Client: The target is the BLUF domain-containing protein from Pseudomonadota. Every structure and every binding outcome discussed here is computed, and none has been measured.

Target sequence: MPIRAVVYTSEAAADIAASRLGQTGGRLCGIVDDAARFNRDAGVTGVLLFDGARFVQYMEGPDDGLQVAYSRVLGASSHSGLIELQRGRVGQRRLPFWPMHWLPVEPTELRRVAGADWTGFVQREGTAAPTTTATGMELLRALVEPYTASPSTESP

Starting binder, a 65-residue minibinder and the first current lead: SSNFLKKLMSLQFESRRFLKSQEGAPEIRKEFLRLHDKWQREFKDGEISFDEMRRLIREFMERHQ

Backbone model:
């Protein structure tokens, strides 16, 4: 089954940026839990980067599930000013770890990811090249890597 | 201003920094992630406070640094 992906940037709604301690888990955590529940049923995996004010989200899955998940994102009141950075085929899953998980990033990191080259969702093996050569997919993978600490289950 | 969001972001950046510092110790990363998820669920369920969750996470990190 071909896997497709979408990546976008947006601005968090004011009530997320101003979440108060009195809310169980905060508004951000609730939005992520709801997205994870929906995305699990839709066969979608992805991550959400948050810098305190803005989002970058990557989602991947089968075309029908991804279309519905992305339609839900486009209608959500949790953010505004959505700019789609790229959409297309990825062949096989790039970030299969969670139906949704959020990660903190610095504002400079978010801007770098949002401004990177997302064409074709290219991920080249083994490069340690600095900021001038990394693709958006490579930057995202590097940000996600520390959270994927699991033993190798691919042992033959 | 959003004091909770600042506290949450600070804790999550500390957690990210810890995970990066444990690159050569995948079992420590795995245990941390498991406990971090557990304590976040307990916080969301109202079983522990945010300050208690933060203390538990920080104590784990201190033991392994």
């Amino acid at each position: 089954m071909p896997i497709r992906a979408v990546v976008y940037t947006s601005e968090a709604a004011a009530d997320i940026a101003a979440s108060r301690l009195g809310q169980t888990g905060g508004r951000l955590c609730g939005i992520v839990d709801d997205a994870a529940r929906f995305n699990r049923d839709a066969g979608v995996t992805g991550v959400l980067l948050f810098d305190g004010a803005r989002f970058v989200q990557y989602m991947e899955g089968p075309d029908d599930g991804l279309q519905v998940a992305y339609s839900r994102v486009l209608g959500a009141s949790s953010h505004s000013g959505l700019i789609e950075l790229q959409r297309g085929r990825v062949g096989q899953r790039r970030l299969p770890f969670w139906p949704m998980h959020w990660l903190p990033v610095e504002p400079t990191e978010l801007r770098r990811v949002a401004g990177a080259d997302w064409t074709g969702f290219v991920q080249r093996e083994g490069t340690a090249a600095p900021t001038t050569t990394a693709t958006g997919m490579e930057l995202l993978r590097a940000l996600v890597e520390p959270y994927t600490a699991s033993p190798s289950t691919e042992s033959p | 201003s959003s004091n909770f969001l600042k506290k949450l972001m600070s804790l999550q950046f500390e957690s990210r920094r810890f995970l990066k510092s444990q690159e050569g110790a995948p079992e420590i990363r795995k245990e941390f992630l498991r406990l971090h998820d557990k304590w976040q669920r307990e916080f969301k369920d109202g079983e522990i406070s945010f300050d208690e969750m933060r203390r538990l996470i920080r104590e784990f990190m201190e033991r392994h640094q």

Client: Round 1 makes the change p.Gln12Met, on the binder's helix 1. Is it likely to gain or lose affinity for the target?

Consultant: Likely neither; predicted affinity holds, and the current lead stays as it is. Gln12 lies against the target's Trp102 and Pro104, and Met12 rests on the same two. Elsewhere, the binder's Phe4 and Phe50 both lose touch with the target's Leu21. Perhaps the gain in greasy character at position 12 is offset by those losses.

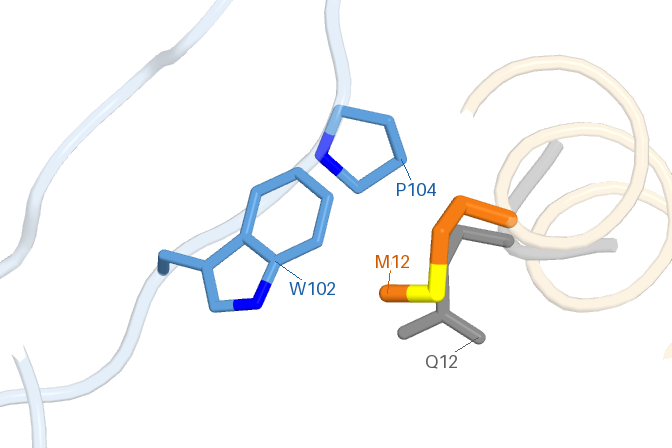
The change p.Gln12Met in close-up, with the old side chain in gray, the new one in orange and the target's Trp102 and Pro104 in blue. Dashes in these pictures mark polar contacts in a single prediction; the text follows the consensus of the predictions, so the two can differ.

Client: Round 2 makes the change p.Lys20Arg, further along helix 1. Does it bring about stronger binding than the current lead?

Consultant: No; predicted binding matches the current lead, which is kept. Lys20 sits against the target's Pro146. Arg20 keeps that contact and adds a salt bridge with the target's Glu109. The binder's Arg16 already pairs with Glu109 in the starting design, so a second positive charge may add little.

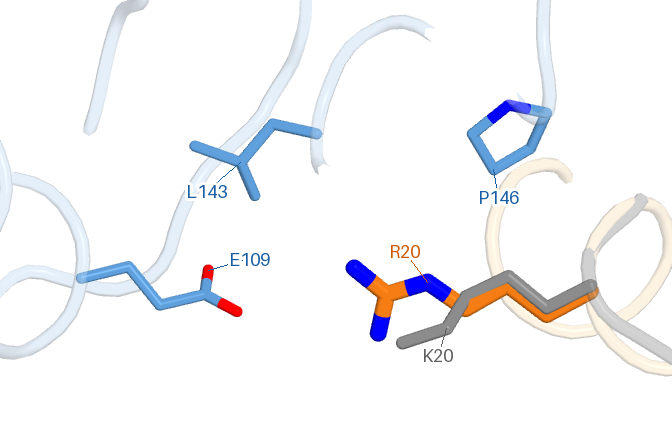
The change p.Lys20Arg, shown with the target's Glu109, Leu143 and Pro146.

Client: Round 3 moves to helix 2 with p.Leu33Arg. Does it make the association less stable?

Consultant: Yes, the complex is predicted to be less stable, so the change is dropped. Leu33 nestles against the target's Tyr147 and Ala149. Arg33 still touches both, and its side chain hydrogen-bonds to the backbone of Tyr147. Phe4 loses Ser19 and Phe50 loses Leu21, both on the target. A likely reason is that one hydrogen bond doesn't repay putting a charge where a greasy side chain sat.

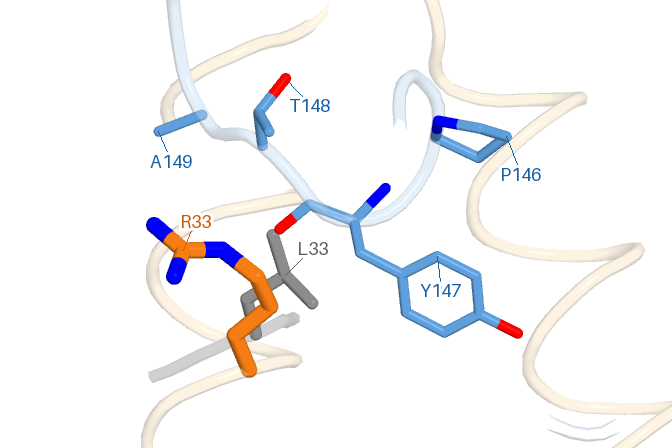
The change p.Leu33Arg, shown with the target's Pro146, Tyr147, Thr148 and Ala149.

Client: Round 4 returns to helix 1 with p.Gln12Ala. Which direction does affinity for the target move?

Consultant: Upward, by prediction, and plainly so. The variant becomes the current lead. Ala12 still meets the target's Trp102 and Pro104, as Gln12 did. Around it, Arg16 now also rests on Pro104 and Phe43 reaches the target's Thr24, while Phe4 gives up Ser19, Arg20 and Leu21. The small, nonpolar side chain may simply suit the space beside Trp102 better than a longer, polar one.

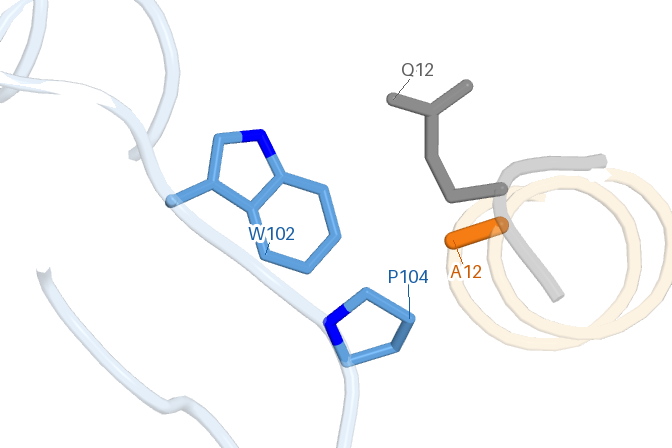
The change p.Gln12Ala, shown with the target's Trp102 and Pro104.

Client: Round 5 tries p.Leu33Arg again, now alongside Ala12. Is it likely to gain or lose affinity?

Consultant: Likely to lose affinity, according to the model, so Leu33 stays. In this lead Leu33 touches the target's Tyr147, Ala149 and Ser150. Arg33 keeps the first two, loses Ser150, and uses its side chain to hydrogen-bond to the backbone of Thr148. As before, the polar contact probably doesn't make up for the lost greasy one.

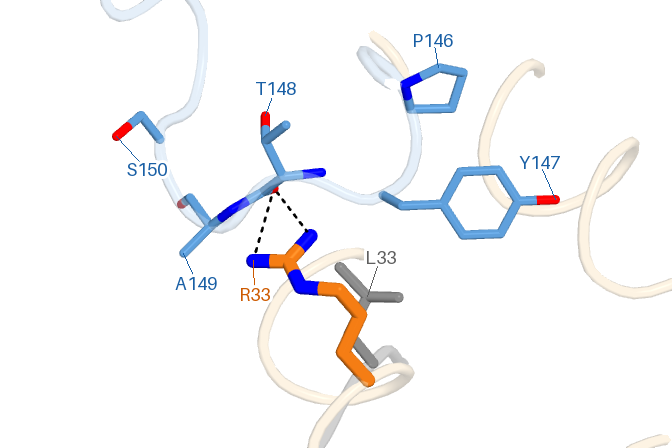
The change p.Leu33Arg in the Ala12 background, shown with the target's Pro146, Tyr147, Thr148, Ala149 and Ser150.

Client: Round 6 makes the change p.Phe13Met, next to Ala12 on helix 1. Does it give stronger binding than the current lead?

Consultant: No; the two are predicted to bind about equally, and Phe13 is retained. Phe13 lies over the target's Pro104, Val105 and Glu106, and Met13 covers the same three. Methionine is also large and nonpolar, which probably lets it stand in for the aromatic ring.

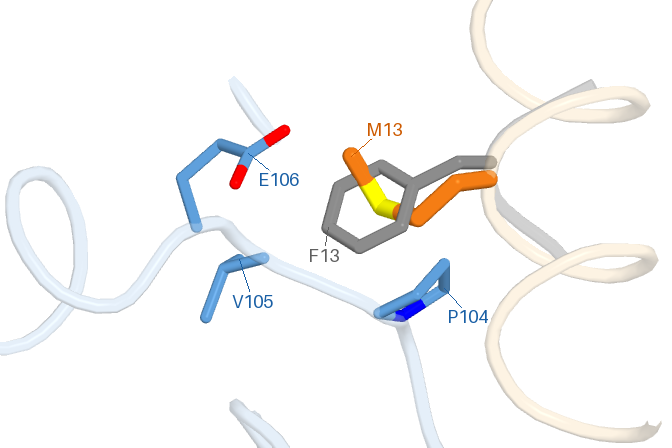
The change p.Phe13Met, shown with the target's Pro104, Val105 and Glu106.

Client: Round 7 puts isoleucine at the same place, p.Phe13Ile. Does the association become less stable?

Consultant: Yes, much less stable by prediction, and the change is rejected. The model can't place this variant reliably on the target, so there are no new contacts to set against Phe13's hold on Pro104, Val105 and Glu106. Isoleucine is nonpolar too, but shorter than methionine and branched close to the backbone. That shape may fill the site poorly.

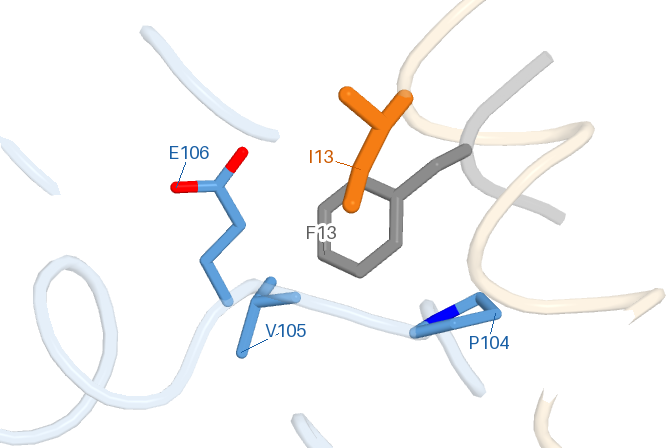
The change p.Phe13Ile, shown with the target's Pro104, Val105 and Glu106.

Client: Round 8 goes larger, with p.Phe13Trp. Which way does affinity move?

Consultant: Sharply downward, in the prediction, so Phe13 remains. Again the model settles on no dependable placement, and the contacts with Pro104, Val105 and Glu106 can't be compared. Tryptophan is aromatic like phenylalanine but bulkier, so the likeliest problem is size.

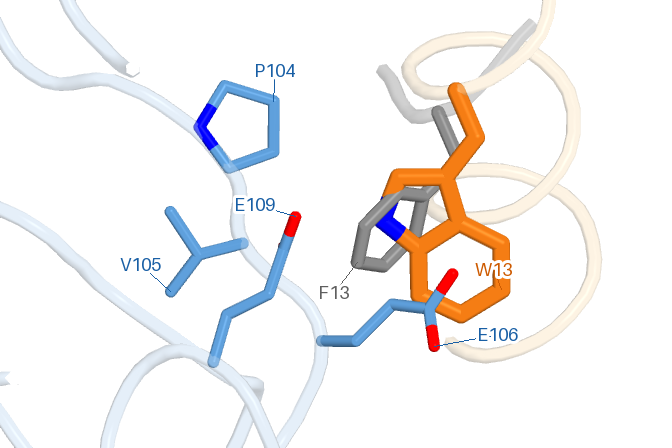
The change p.Phe13Trp, shown with the target's Pro104, Val105, Glu106 and Glu109.

Client: Round 9 trims a side chain nearer the end of helix 1, with p.Leu19Val. Is it likely to gain or lose affinity?

Consultant: Likely to lose affinity, so the current lead is unchanged. Leu19 rests on the target's Tyr147. Val19 touches Tyr147 and Pro146, yet its neighbors suffer: Arg16 loses Tyr147, Lys20 loses Pro146, and Arg29 loses its salt bridge with the target's Glu145. The shorter side chain may support this patch less well.

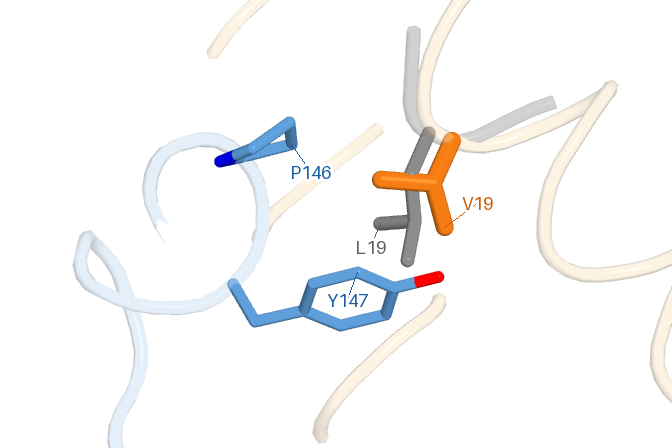
The change p.Leu19Val, shown with the target's Pro146 and Tyr147.

Client: Round 10 revisits position 12 with p.Ala12Ser. Does this bring stronger binding than the current lead?

Consultant: No, binding is predicted to weaken greatly, and Ala12 stays. Ala12 sits against the target's Trp102 and Pro104; with Ser12 the model finds no pose it can trust. Serine is nearly as small as alanine, so its polar hydroxyl is the plainest suspect. The contacts don't explain why so slight a change costs so much.

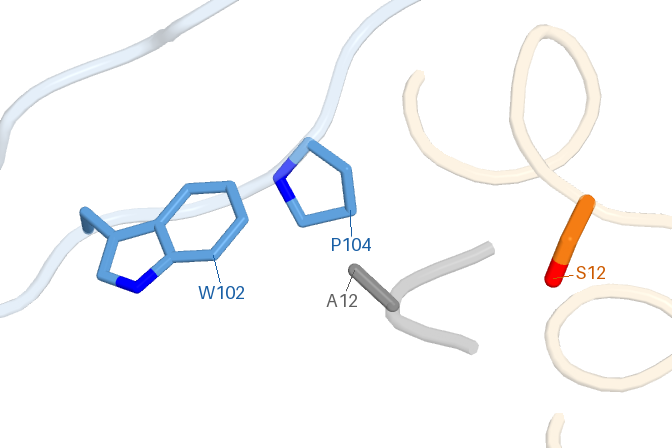
The change p.Ala12Ser, with the variant laid onto the earlier design's pose, shown with the target's Trp102 and Pro104.

Client: Round 11 makes the change p.Arg29Trp on helix 2. Does it make the association less stable?

Consultant: Yes, the model expects a less stable complex, so Arg29 is kept. Arg29 forms a salt bridge with the target's Glu145 and lies against Pro146 and Ala149. Trp29 holds on to Pro146 and its side chain hydrogen-bonds to that residue's backbone, but the salt bridge and Ala149 are gone, and the binder sits differently. Losing the positive charge opposite Glu145 is a probable cause.

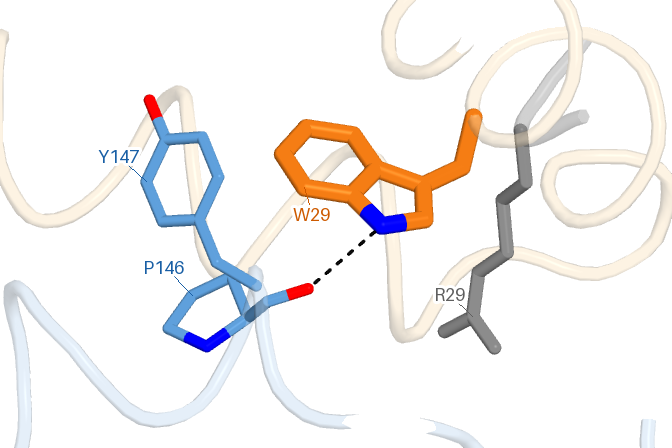
The change p.Arg29Trp, with the old binder laid onto the new pose, shown with the target's Pro146 and Tyr147.

Client: Round 12 makes the change p.Phe4Ala, near the start of helix 1. Which direction does affinity move?

Consultant: Upward, as predicted, by a plain margin, and this variant is the new current lead. Phe4 touches only the target's Ala17 in the previous lead. Ala4 meets Leu21 instead, and the neighboring Leu5 gains Gly52. The large ring was perhaps earning little here, though such modest shifts in contact don't fully account for the gain.

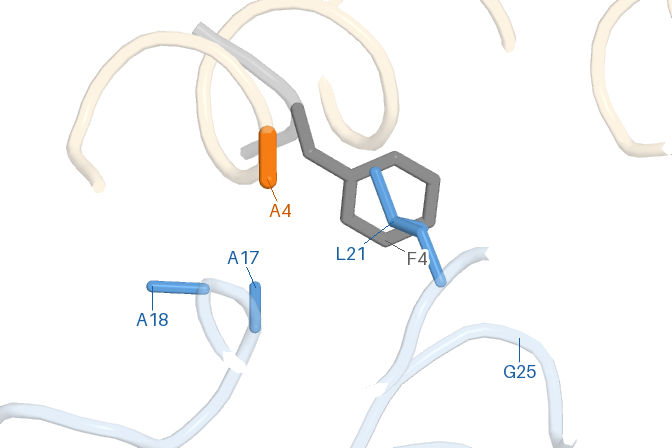
The change p.Phe4Ala, shown with the target's Ala17, Ala18, Leu21 and Gly25.

Client: Round 13 puts p.Leu33Arg into this newer lead. Is it likely to gain or lose affinity?

Consultant: Likely to lose affinity, on the computed ranking, so Leu33 stays. Leu33 now touches only Tyr147 on the target. Arg33 touches Tyr147 and Thr148, with side-chain hydrogen bonds to the backbone of both, and Leu19 picks up Pro146. Even with more contacts the change ranks lower, which suggests that the cost of burying a charge outweighs them.

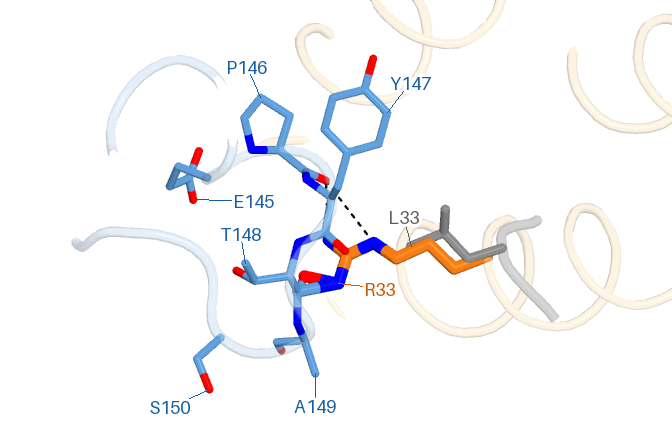
The change p.Leu33Arg in the Ala4 and Ala12 background, shown with the target's Glu145, Pro146, Tyr147, Thr148, Ala149 and Ser150.

Client: Round 14 makes the change p.Leu19Phe. Does it bring about stronger binding than the current lead?

Consultant: No, predicted binding weakens by a wide margin, and Leu19 is kept. Leu19 rests on the target's Tyr147. Phe19 loses that residue and lies against Pro146, with the whole binder in a different position. The bulkier ring probably doesn't fit where leucine did.

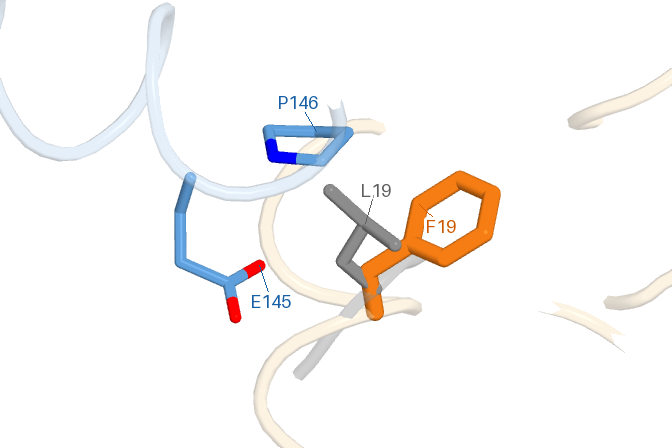
The change p.Leu19Phe, with the old binder laid onto the new pose, shown with the target's Glu145 and Pro146.

Client: Round 15 makes the change p.Gln40Met on helix 2. Does it make the association less stable?

Consultant: No, predicted stability is about the same, and the current lead stands. Neither Gln40 nor Met40 makes any lasting contact with the target, so there is little at the interface for this change to alter.

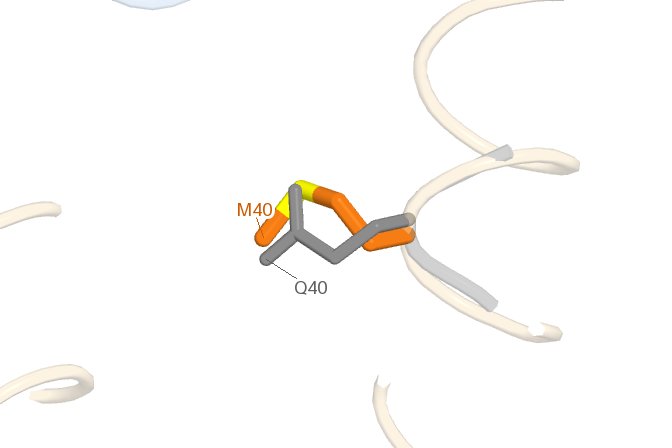
The change p.Gln40Met, with no target residue close enough to be drawn.

Client: Round 16 puts the original residue back at position 12, with p.Ala12Gln. Which way does affinity move?

Consultant: Downward, by prediction, so Ala12 stays. Both side chains touch the target's Trp102 and Pro104, so the contacts alone don't separate them. The result mirrors round 4, and it again suggests that a longer, polar side chain is a poorer match for this spot.

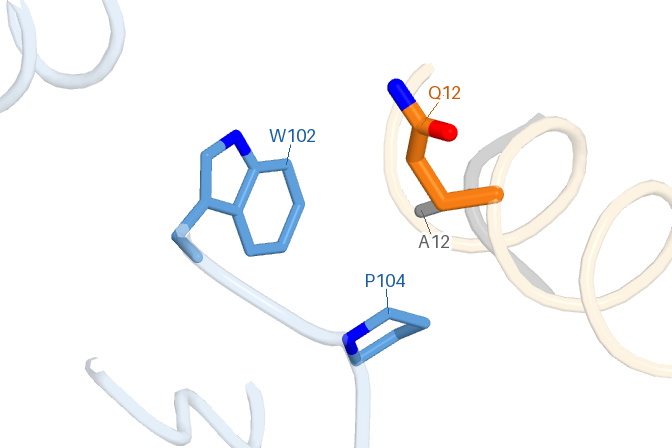
The change p.Ala12Gln, shown with the target's Trp102 and Pro104.

Client: Round 17 makes the change p.Phe13Tyr, which adds one hydroxyl to the ring. Is it likely to gain or lose affinity?

Consultant: Likely to lose affinity, and heavily, so Phe13 remains. Tyr13 keeps Phe13's contacts with the target's Pro104, Val105 and Glu106, and its side chain adds a hydrogen bond to the backbone of Val105. The added bond evidently doesn't rescue the prediction. The extra polar group may be unwelcome at a site that accepts phenylalanine and methionine.

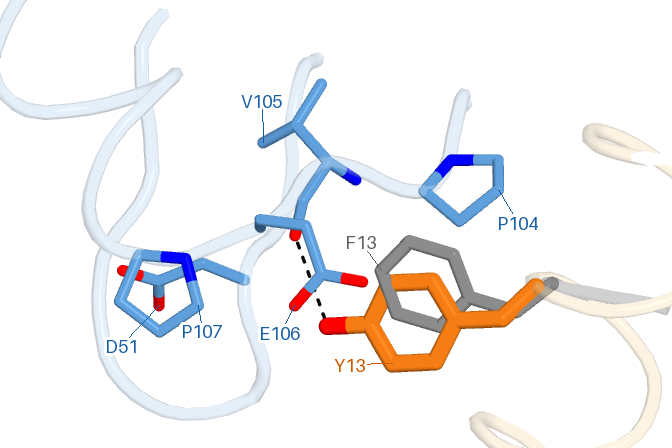
The change p.Phe13Tyr, shown with the target's Asp51, Pro104, Val105, Glu106 and Pro107.

Client: Round 18 makes the change p.Arg16Gln, in the middle of helix 1. Does it give stronger binding than the current lead?

Consultant: No, much weaker binding is predicted, and Arg16 is kept. Arg16 forms a salt bridge with the target's Glu109, hydrogen-bonds through its side chain to the backbone of Pro104, and lies against Pro104 and Tyr147. Gln16 keeps the bond to Pro104's backbone and gains one to Tyr147, but the salt bridge is lost and the pose shifts. Glutamine has no charge to offer Glu109, which is the likely cause.

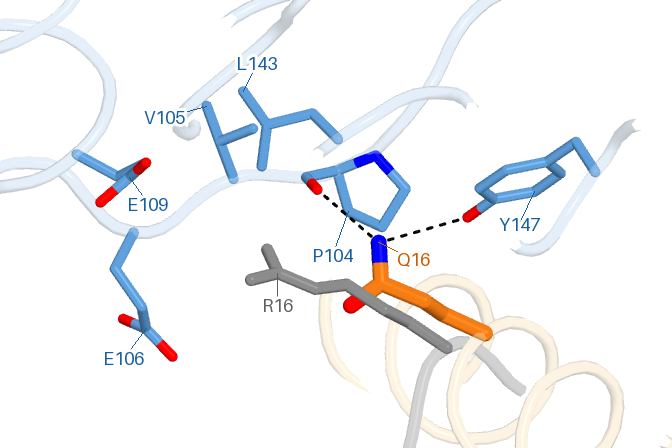
The change p.Arg16Gln, shown with the target's Pro104, Val105, Glu106, Glu109, Leu143 and Tyr147.

Client: Which design is the overall best?

Consultant: The one from round 12, which carries p.Gln12Ala and p.Phe4Ala. It is predicted to bind far better than the starting design.

Final binder sequence: SSNALKKLMSLAFESRRFLKSQEGAPEIRKEFLRLHDKWQREFKDGEISFDEMRRLIREFMERHQ

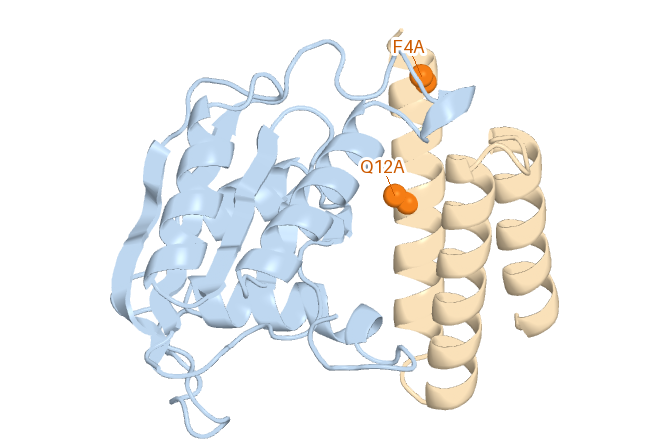
The whole final complex, with the target in pale blue, the binder in pale orange and the side chains that differ from the start as orange spheres.

Client: What does this target want from a binder?

Consultant: The predictions favor a helix 1 that is mostly greasy, with one well-placed positive charge. Beside the target's Trp102 and Pro104, position 12 favors alanine: glutamine ranks lower, methionine only matched glutamine in the starting design, and serine fares very badly. Over Pro104, Val105 and Glu106, position 13 favors phenylalanine, with methionine a fair substitute; isoleucine, tryptophan and tyrosine are best avoided. Position 16 calls for arginine, to pair with Glu109.

Around Tyr147, leucine is favored at positions 19 and 33. Valine and phenylalanine both lose out at 19, and arginine loses at 33 in all three backgrounds, whatever hydrogen bonds it forms. At position 29, arginine facing Glu145 is preferred to tryptophan, though the changed pose leaves the exact cause open. Position 4 does better with alanine than phenylalanine, for reasons the contacts only partly show.

Leu5, Leu8 and Met9 also line the interface, against Ala17, Phe50, Asp51, Gly52, Trp102 and Pro104 of the target, and Lys44 pairs with its Asp33. None of these four was varied, so their importance is only inferred. The broader lesson is that an added polar contact is no guarantee of a better prediction: fit and greasy character at the center, and charge opposite the target's acidic residues, look like the safer guides.